User: How does a nanobody grip a helical surface that mixes aromatic and aliphatic side chains with acidic and polar ones? The target is a TetR family transcriptional regulator from Sandaracinus amylolyticus.

Target: MVEMLEASRDALVATATRAVDREPLQGAPSYSRDDLAQMVDGFLHVLRERADARSDDAYEFYIDTVIPGLVAQGSSPESIVHGTVAWCARVMVLATRGLPHPDDTVELDWLAAFFAGYVRDIANSAFRAARK

Starting nanobody: QVQLQESGGGLVQPGGSLRLSCAASGFTVSEAHMRWYRQAPGEEREFVAFIMLSGGYTNYADSVKGRFTISRDNGKNTLYLQMNSLKPEDTAVYFCVALLRDMRLSWGQGTQVTVSS

A model of the two together, with the target as the first chain:
């Protein structure tokens, strides 16, 4: 799964660019295409670390400090969650299309479980920060 | 190659001040989220201070609020921690940490701060 998504990097960057152009995150800075490409690379890096059972330190850093910072700068928790879910849904579509064996759902189940945890962690962090 | 090098630690009396520096190479400090952590012997690593890559947001552990200030100098590509009103409980190895936009995480080697009479 992760290797196939890594090979689809340019498609992921194009997807991120279109999503930001249609629904910019309120309170966030304008992101260049290069910024979005780095953010896609960051997403892929976190997936690789999770798949290889490596450290979660970068993921936890992002959830615990960067997400609250986005809220403090004016991004609503609702917009952050909406953008996260929209991104996860688009990645699931790309992952499904790239399967060599469409009946083998084991890797899609793994990715869906990661996304469920990611959306939960984002939402908890963003809503907690907004109550402060 | 991304590298962080802390300096400015040392021995200081209670109530004293120190300024820690974290020199960065291989990336620009304004393009990373940066944190200070500390670790005392036999204890878990503790969050101290955070500065967001945009520079518009900082946050501190409750134990250091009002005494410590995180800042950066883009011209010197260096992160700072100004530590005032130091207490014995601030004794620890202090680490700077960078999270780049591509989620690569980099740690410094740490600098010892000892607050003792």
């Amino acid at each position: 799964m992760v290797e196939m998504l890594e090979a689809s990097r340019d498609a992921l960057v194009a997807t991120a660019t279109r999503a930001v152009d249609r629904e910019p995150l309120q309170g966030a800075p304008s992101y260049s295409r290069d910024d979005l490409a780095q953010m896609v690379d960051g997403f892929l890096h976190v997936l690789r670390e999770r798949a290889d059972a490596r450290s979660d330190d970068a993921y936890e850093f992002y959830i615990d400090t960067v997400i609250p910072g986005l809220v403090a700068q004016g991004s609503s928790p609702e917009s952050i969650v909406h953008g996260t879910v929209a991104w996860c849904a688009r990645v699931m579509v790309l992952a499904t299309r790239g399967l060599p064996h469409p009946d083998d759902t084991v890797e899609l189940d793994w990715l869906a479980a990661f996304f469920a945890g990611y959306v939960r962690d984002i939402a908890n962090s963003a809503f907690r920060a907004a109550r402060k | 190659q991304v590298q962080l090098q802390e300096s400015g630690g040392g021995l200081v009396q209670p109530g004293g001040s120190l300024r820690l520096s974290c020199a960065a190479s291989g990336f620009t400090v304004s393009e990373a989220h940066m944190r200070w952590y500390r670790q005392a012997p036999g204890e878990e690593r503790e969050f101290v201070a955070f500065i967001m890559l945009s520079g518009g947001y900082t946050n501190y552990a409750d134990s250091v609020k009002g005494r410590f200030t995180i800042s950066r100098d883009n011209g010197k590509n260096t992160l700072y921690l100004q530590m005032n009103s130091l207490k014995p409980e601030d004794t620890a190895v202090y680490f700077c940490v960078a999270l780049l936009r591509d989620m690569r995480l980099s740690w410094g080697q740490g600098t010892q701060v000892t607050v003792s009479s």

Model: It has to cover the greasy parts while leaving polar groups a partner or access to water. All structures and binding outcomes here are computed, not measured. Numbering is sequential along each chain, not an antibody scheme. Swaps are always in the binder, and the parent is the best design so far.

User: Does a candidate with S54T, D102H and M103Y bind better or worse than the start?

Model: Much worse, by prediction, with no reliable pose. In the parent, CDR2's S54 hydrogen-bonds to target Q73, while in CDR3, D102 grazes the surface and M103 nestles against target G42, V46, A58 and Y62. Tyrosine may be too rigid there, but three swaps share the blame.

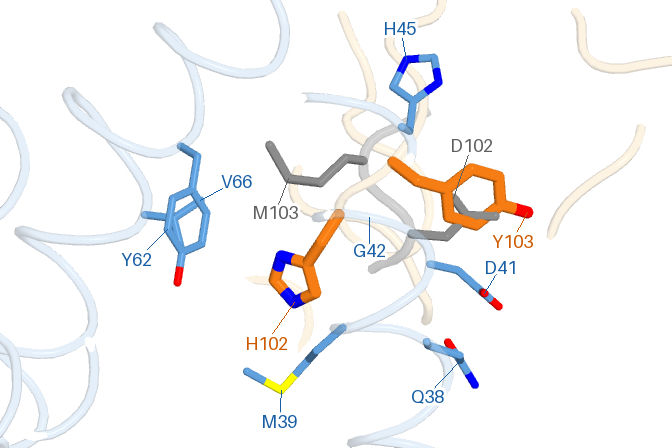
M103Y and D102H near target G42, H45 and Y62, with old side chains gray, new ones orange and target residues blue. Throughout, dashed lines are the polar contacts of just the one model drawn; the discussion ignores those that don't recur across predictions.

User: What would you expect from R35Y with M52L?

Model: Expect far weaker binding. CDR1's R35 lies against target F61 and T65, and CDR2's M52 against target G69, L70 and Q73. A ring or a branch might fit poorly where flexible chains sat, though no dependable pose emerges to show it.

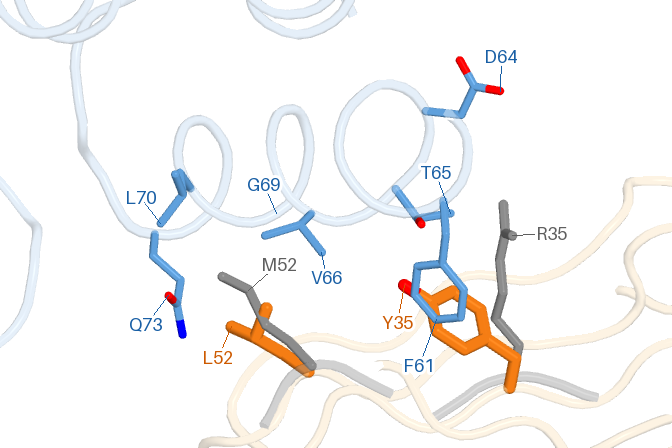
M52L and R35Y laid onto the parent's pose, near target F61, T65 and L70.

User: Would R101K with D102N hurt?

Model: No, they should help. In CDR3, lysine keeps arginine's salt bridge to target D35 and its contact with Q38, though not M39. N102 still only brushes the target, and binder Y57 gains target Q73. Removing a negative charge near target D41 may be the benefit, though neither swap is isolated. This becomes the parent.

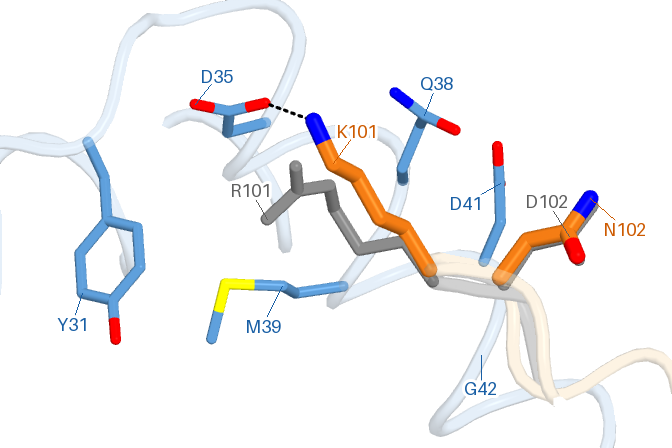
R101K and D102N near target D35, Q38 and D41.

User: Estimate the effect of F50H, Y57F and N102G.

Model: They likely impair binding severely. In CDR2, F50 covers target F61, T65 and V66, whereas the more polar histidine reaches only T65. F57 keeps target A72 but loses G69 and Q73, and binder M52 trades target L70 for T65. G102 remains marginal. Thinner hydrophobic coverage may be the cost.

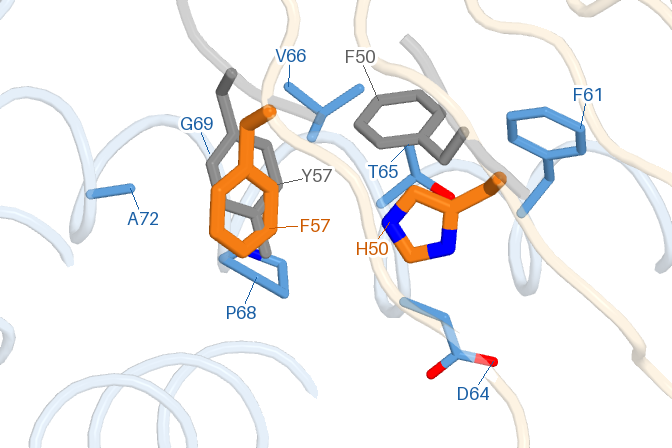
Y57F and F50H near target F61, T65 and A72.

User: Is S54F with N102F worth ordering?

Model: No, predicted binding drops sharply. Position 54 gives up its hydrogen bond to target Q73 and meets target P29 and Y31 instead, while F102 finds no lasting contact. Binder L99 loses target Y62, and M103 loses target V46 and A58, suggesting that CDR3 is unseated.

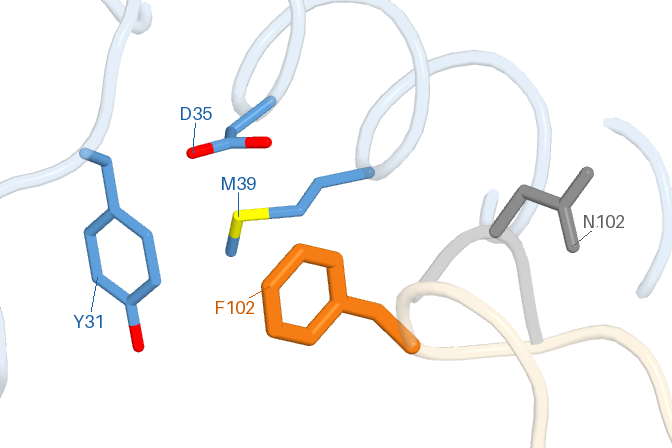
N102F near target Y31, D35 and M39, with the parent laid onto the new pose.

User: What should I expect from H33S and V97I?

Model: Probably much weaker binding, and no trustworthy pose. CDR1's H33 touches target F61 and V66, and CDR3's V97 also meets F61. Serine could leave a gap, or isoleucine could crowd that ring.

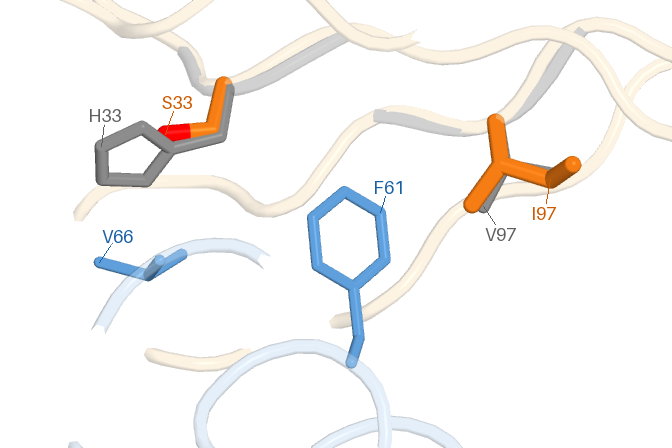
H33S and V97I laid onto the parent's pose, beside target F61 and V66.

User: Would F50Q and L105R hurt?

Model: Yes, they're predicted to hurt badly, leaving the pose uncertain. Both old residues border target F61, with CDR3's L105 also touching target D57 and A58. Polar replacements plausibly pay to shed water beside that ring.

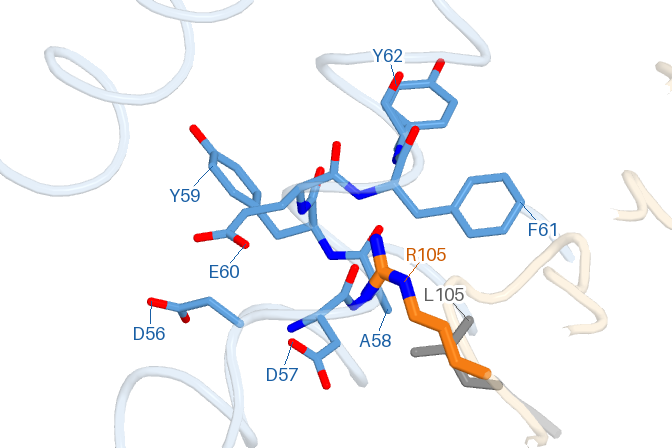
L105R laid onto the parent's pose, near target D57, A58 and F61.

User: How would you rate R35A, K101R and L105I?

Model: They likely improve binding. A35 still touches target F61, which gains the binder's framework Y37 and loses its H33. R101 keeps the salt bridge to target D35 and recovers M39, while I105 retains leucine's contacts. Removing a long, charged chain beside F61 may help, though the credit can't be divided. All three carry forward.

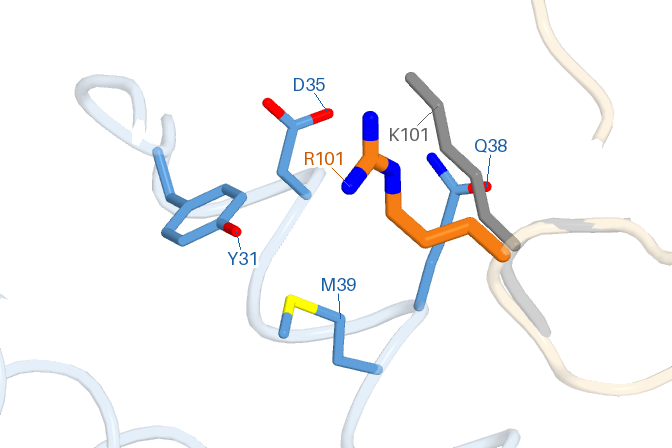
K101R beside target D35, Q38 and M39.

User: Better or worse with Y57R, L99W and M103F?

Model: Far worse in the prediction, which settles on no clear pose. Binder Y57 rests on target G69, A72 and Q73, while L99 and M103 flank target A58 and Y62. Two bigger CDR3 side chains might overfill that space, and the new charge could matter too.

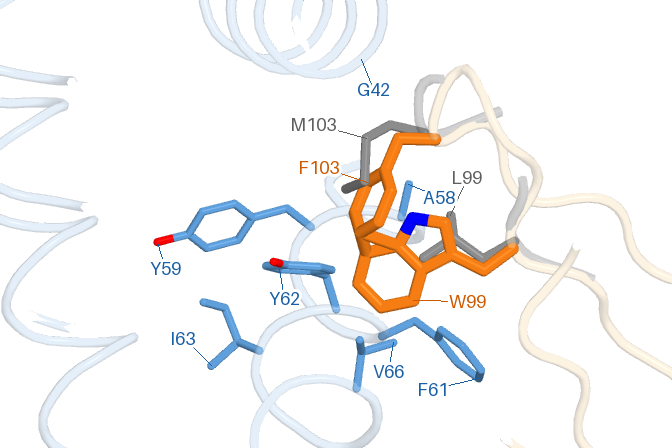
M103F and L99W laid onto the parent's pose, near target A58, F61 and Y62.

User: What do you expect of A35T, Y57V and N102Q?

Model: Much weaker binding, likely. T35 keeps target F61, and Q102 trades contact with target Q38 for a backbone-mediated hydrogen bond to H45. V57 holds target Q73 but leaves G69 and A72 for P29, hinting that the binder has shifted.

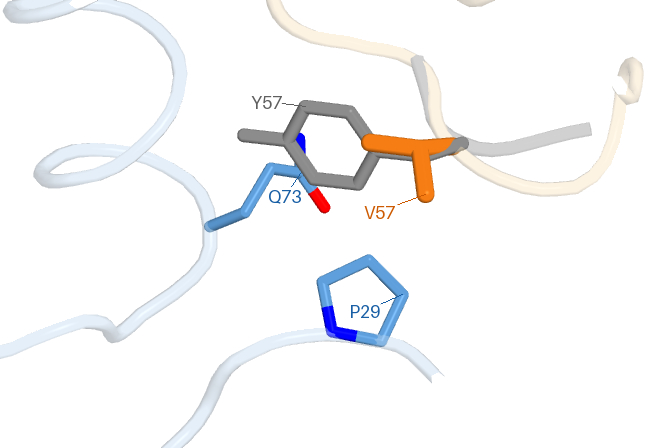
Y57V near target P29 and Q73, with the parent laid onto the new pose.

User: Would F50L with Y57A do harm?

Model: No, they're predicted to help. L50 keeps only target T65, A57 keeps only target Q73, and binder N59 picks up target A72. Contacts don't readily explain this, since H50 also touched only T65. Smaller nonpolar side chains may let CDR2 settle more comfortably. This is the new parent.

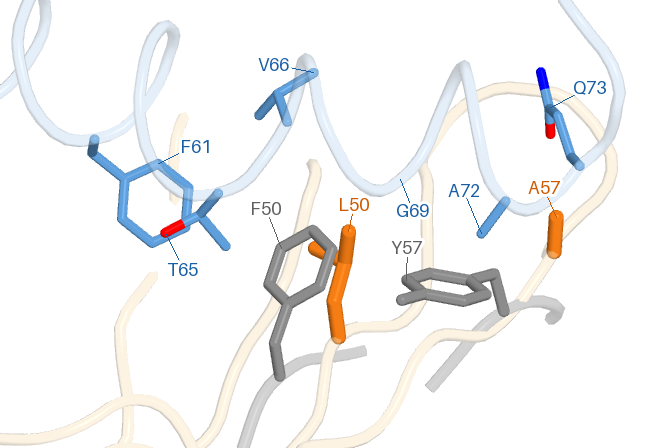
F50L and Y57A near target T65, A72 and Q73.

User: Your estimate for N59Q and L99F?

Model: Likely a large impairment, without a credible pose. Both enlarge residues already in contact: binder N59 with target A72, and L99 with target A58, F61 and Y62. As with tryptophan, a ring at 99 may be too bulky, though it never appears alone.

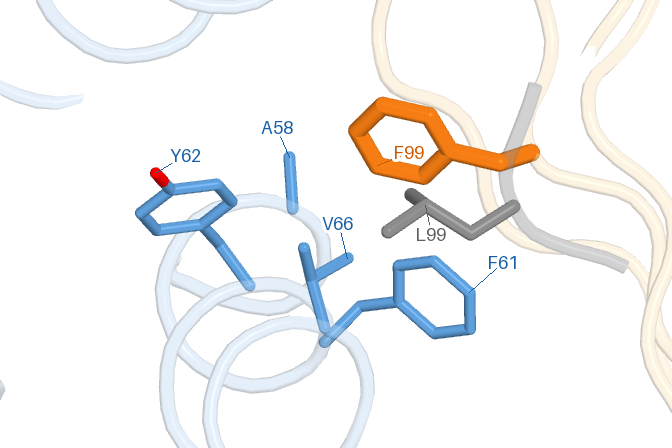
L99F among target A58, F61, Y62 and V66.

User: Should I order A57Y with M103F?

Model: Predicted binding is worse, so no. Y57 touches just target Q73, as alanine does, and F103 keeps methionine's partners. Binder R104, however, loses its packing against target H45. The added bulk apparently buys nothing and may nudge that neighbor away.

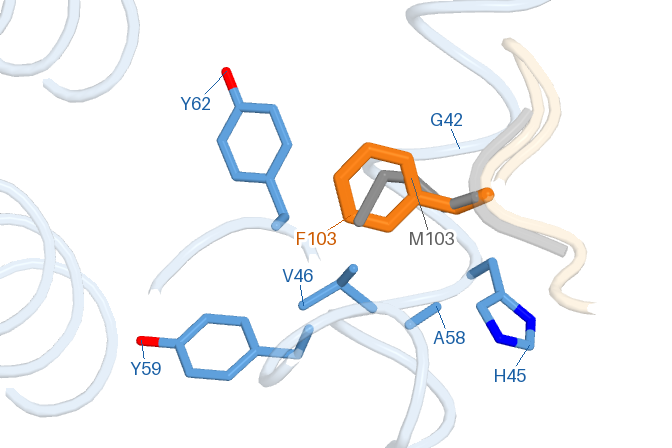
M103F near target G42, H45, V46 and Y62.

User: What would H33F, M52Y and I105M do?

Model: Expect a steep fall in binding. F33 and M105 keep their predecessors' contacts, and Y52 adds hydrogen bonds to the backbone of target V66 and L70. But binder N59 loses target A72, and framework W107 loses its hydrogen bond to target D57. Local gains may be disturbing the wider fit.

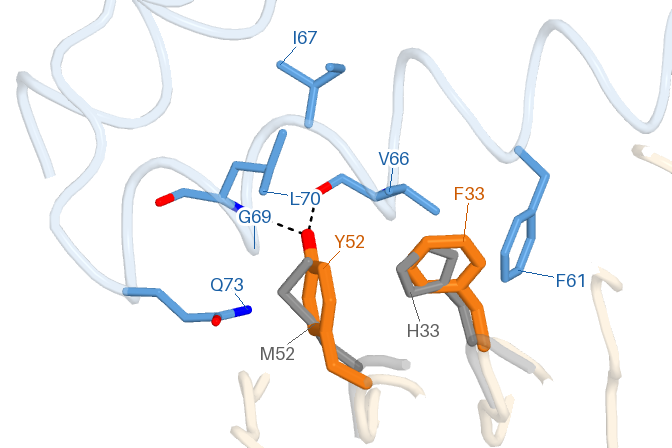
M52Y and H33F near target V66, G69 and L70.

User: Would R104K and I105R hurt?

Model: Yes, heavily, the prediction says. R105 forms a salt bridge with target D57 but leaves F61, and binder W107 loses its hydrogen bond to that aspartate. K104 drops arginine's hydrogen bond and packing with target H45, though binder M103 now touches it. An exposed ion pair probably can't repay those losses.

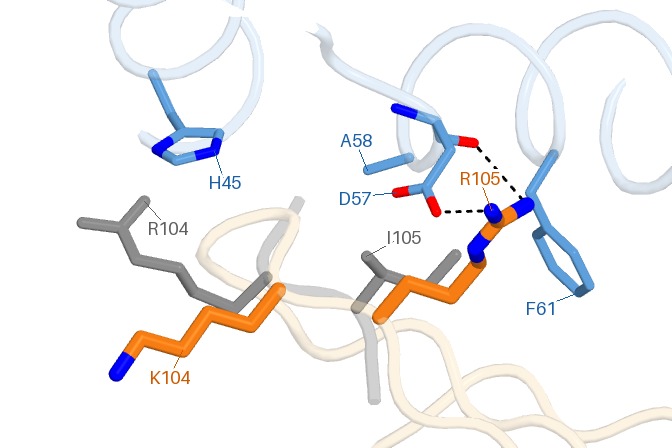
I105R and R104K near target H45, D57 and F61.

User: How do you judge A35R with R101K?

Model: They likely impair binding greatly, and no convincing pose remains. They replace the small alanine against target F61 and the arginine spanning target D35, Q38 and M39. An earlier parent carried both R35 and K101, so their effect may depend on the surrounding residues.

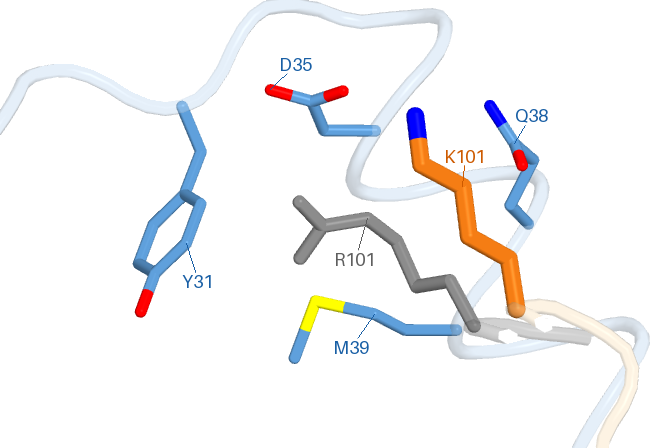
R101K laid onto the parent's pose, near target D35, Q38 and M39.

User: Which design comes out best, and what does this target want?

Model: The one carrying R35A, F50L, Y57A, D102N and L105I, predicted to bind far better than the start, with a confidently modelled interface.

Best design: QVQLQESGGGLVQPGGSLRLSCAASGFTVSEAHMAWYRQAPGEEREFVALIMLSGGATNYADSVKGRFTISRDNGKNTLYLQMNSLKPEDTAVYFCVALLRNMRISWGQGTQVTVSS

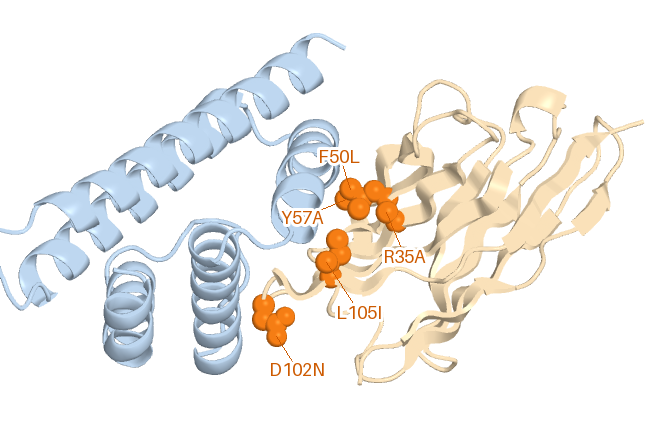
The whole final complex, target pale blue and binder pale orange, with side chains that differ from the start as orange spheres.

The predictions favor a compact, mostly nonpolar surround for target F61, supplied by binder A35, Y37, V97, L99 and I105, with flexible M103 against target V46 and Y62. Along the target's stretch from T65 to Q73, they favor binder H33, F47, M52 and N59, with modest L50 and A57.

The favored polar anchors are binder R101 to target D35, R104 to H45, W107 to D57 and Y37 to T65, with neutral asparagine at binder 102.

They disfavor candidates with rings at binder 52, 99 or 103, arginine at 105, or polar residues at 50. Because swaps always come in groups, these preferences are inferences, and an extra hydrogen bond or salt bridge is no guarantee of a better fit.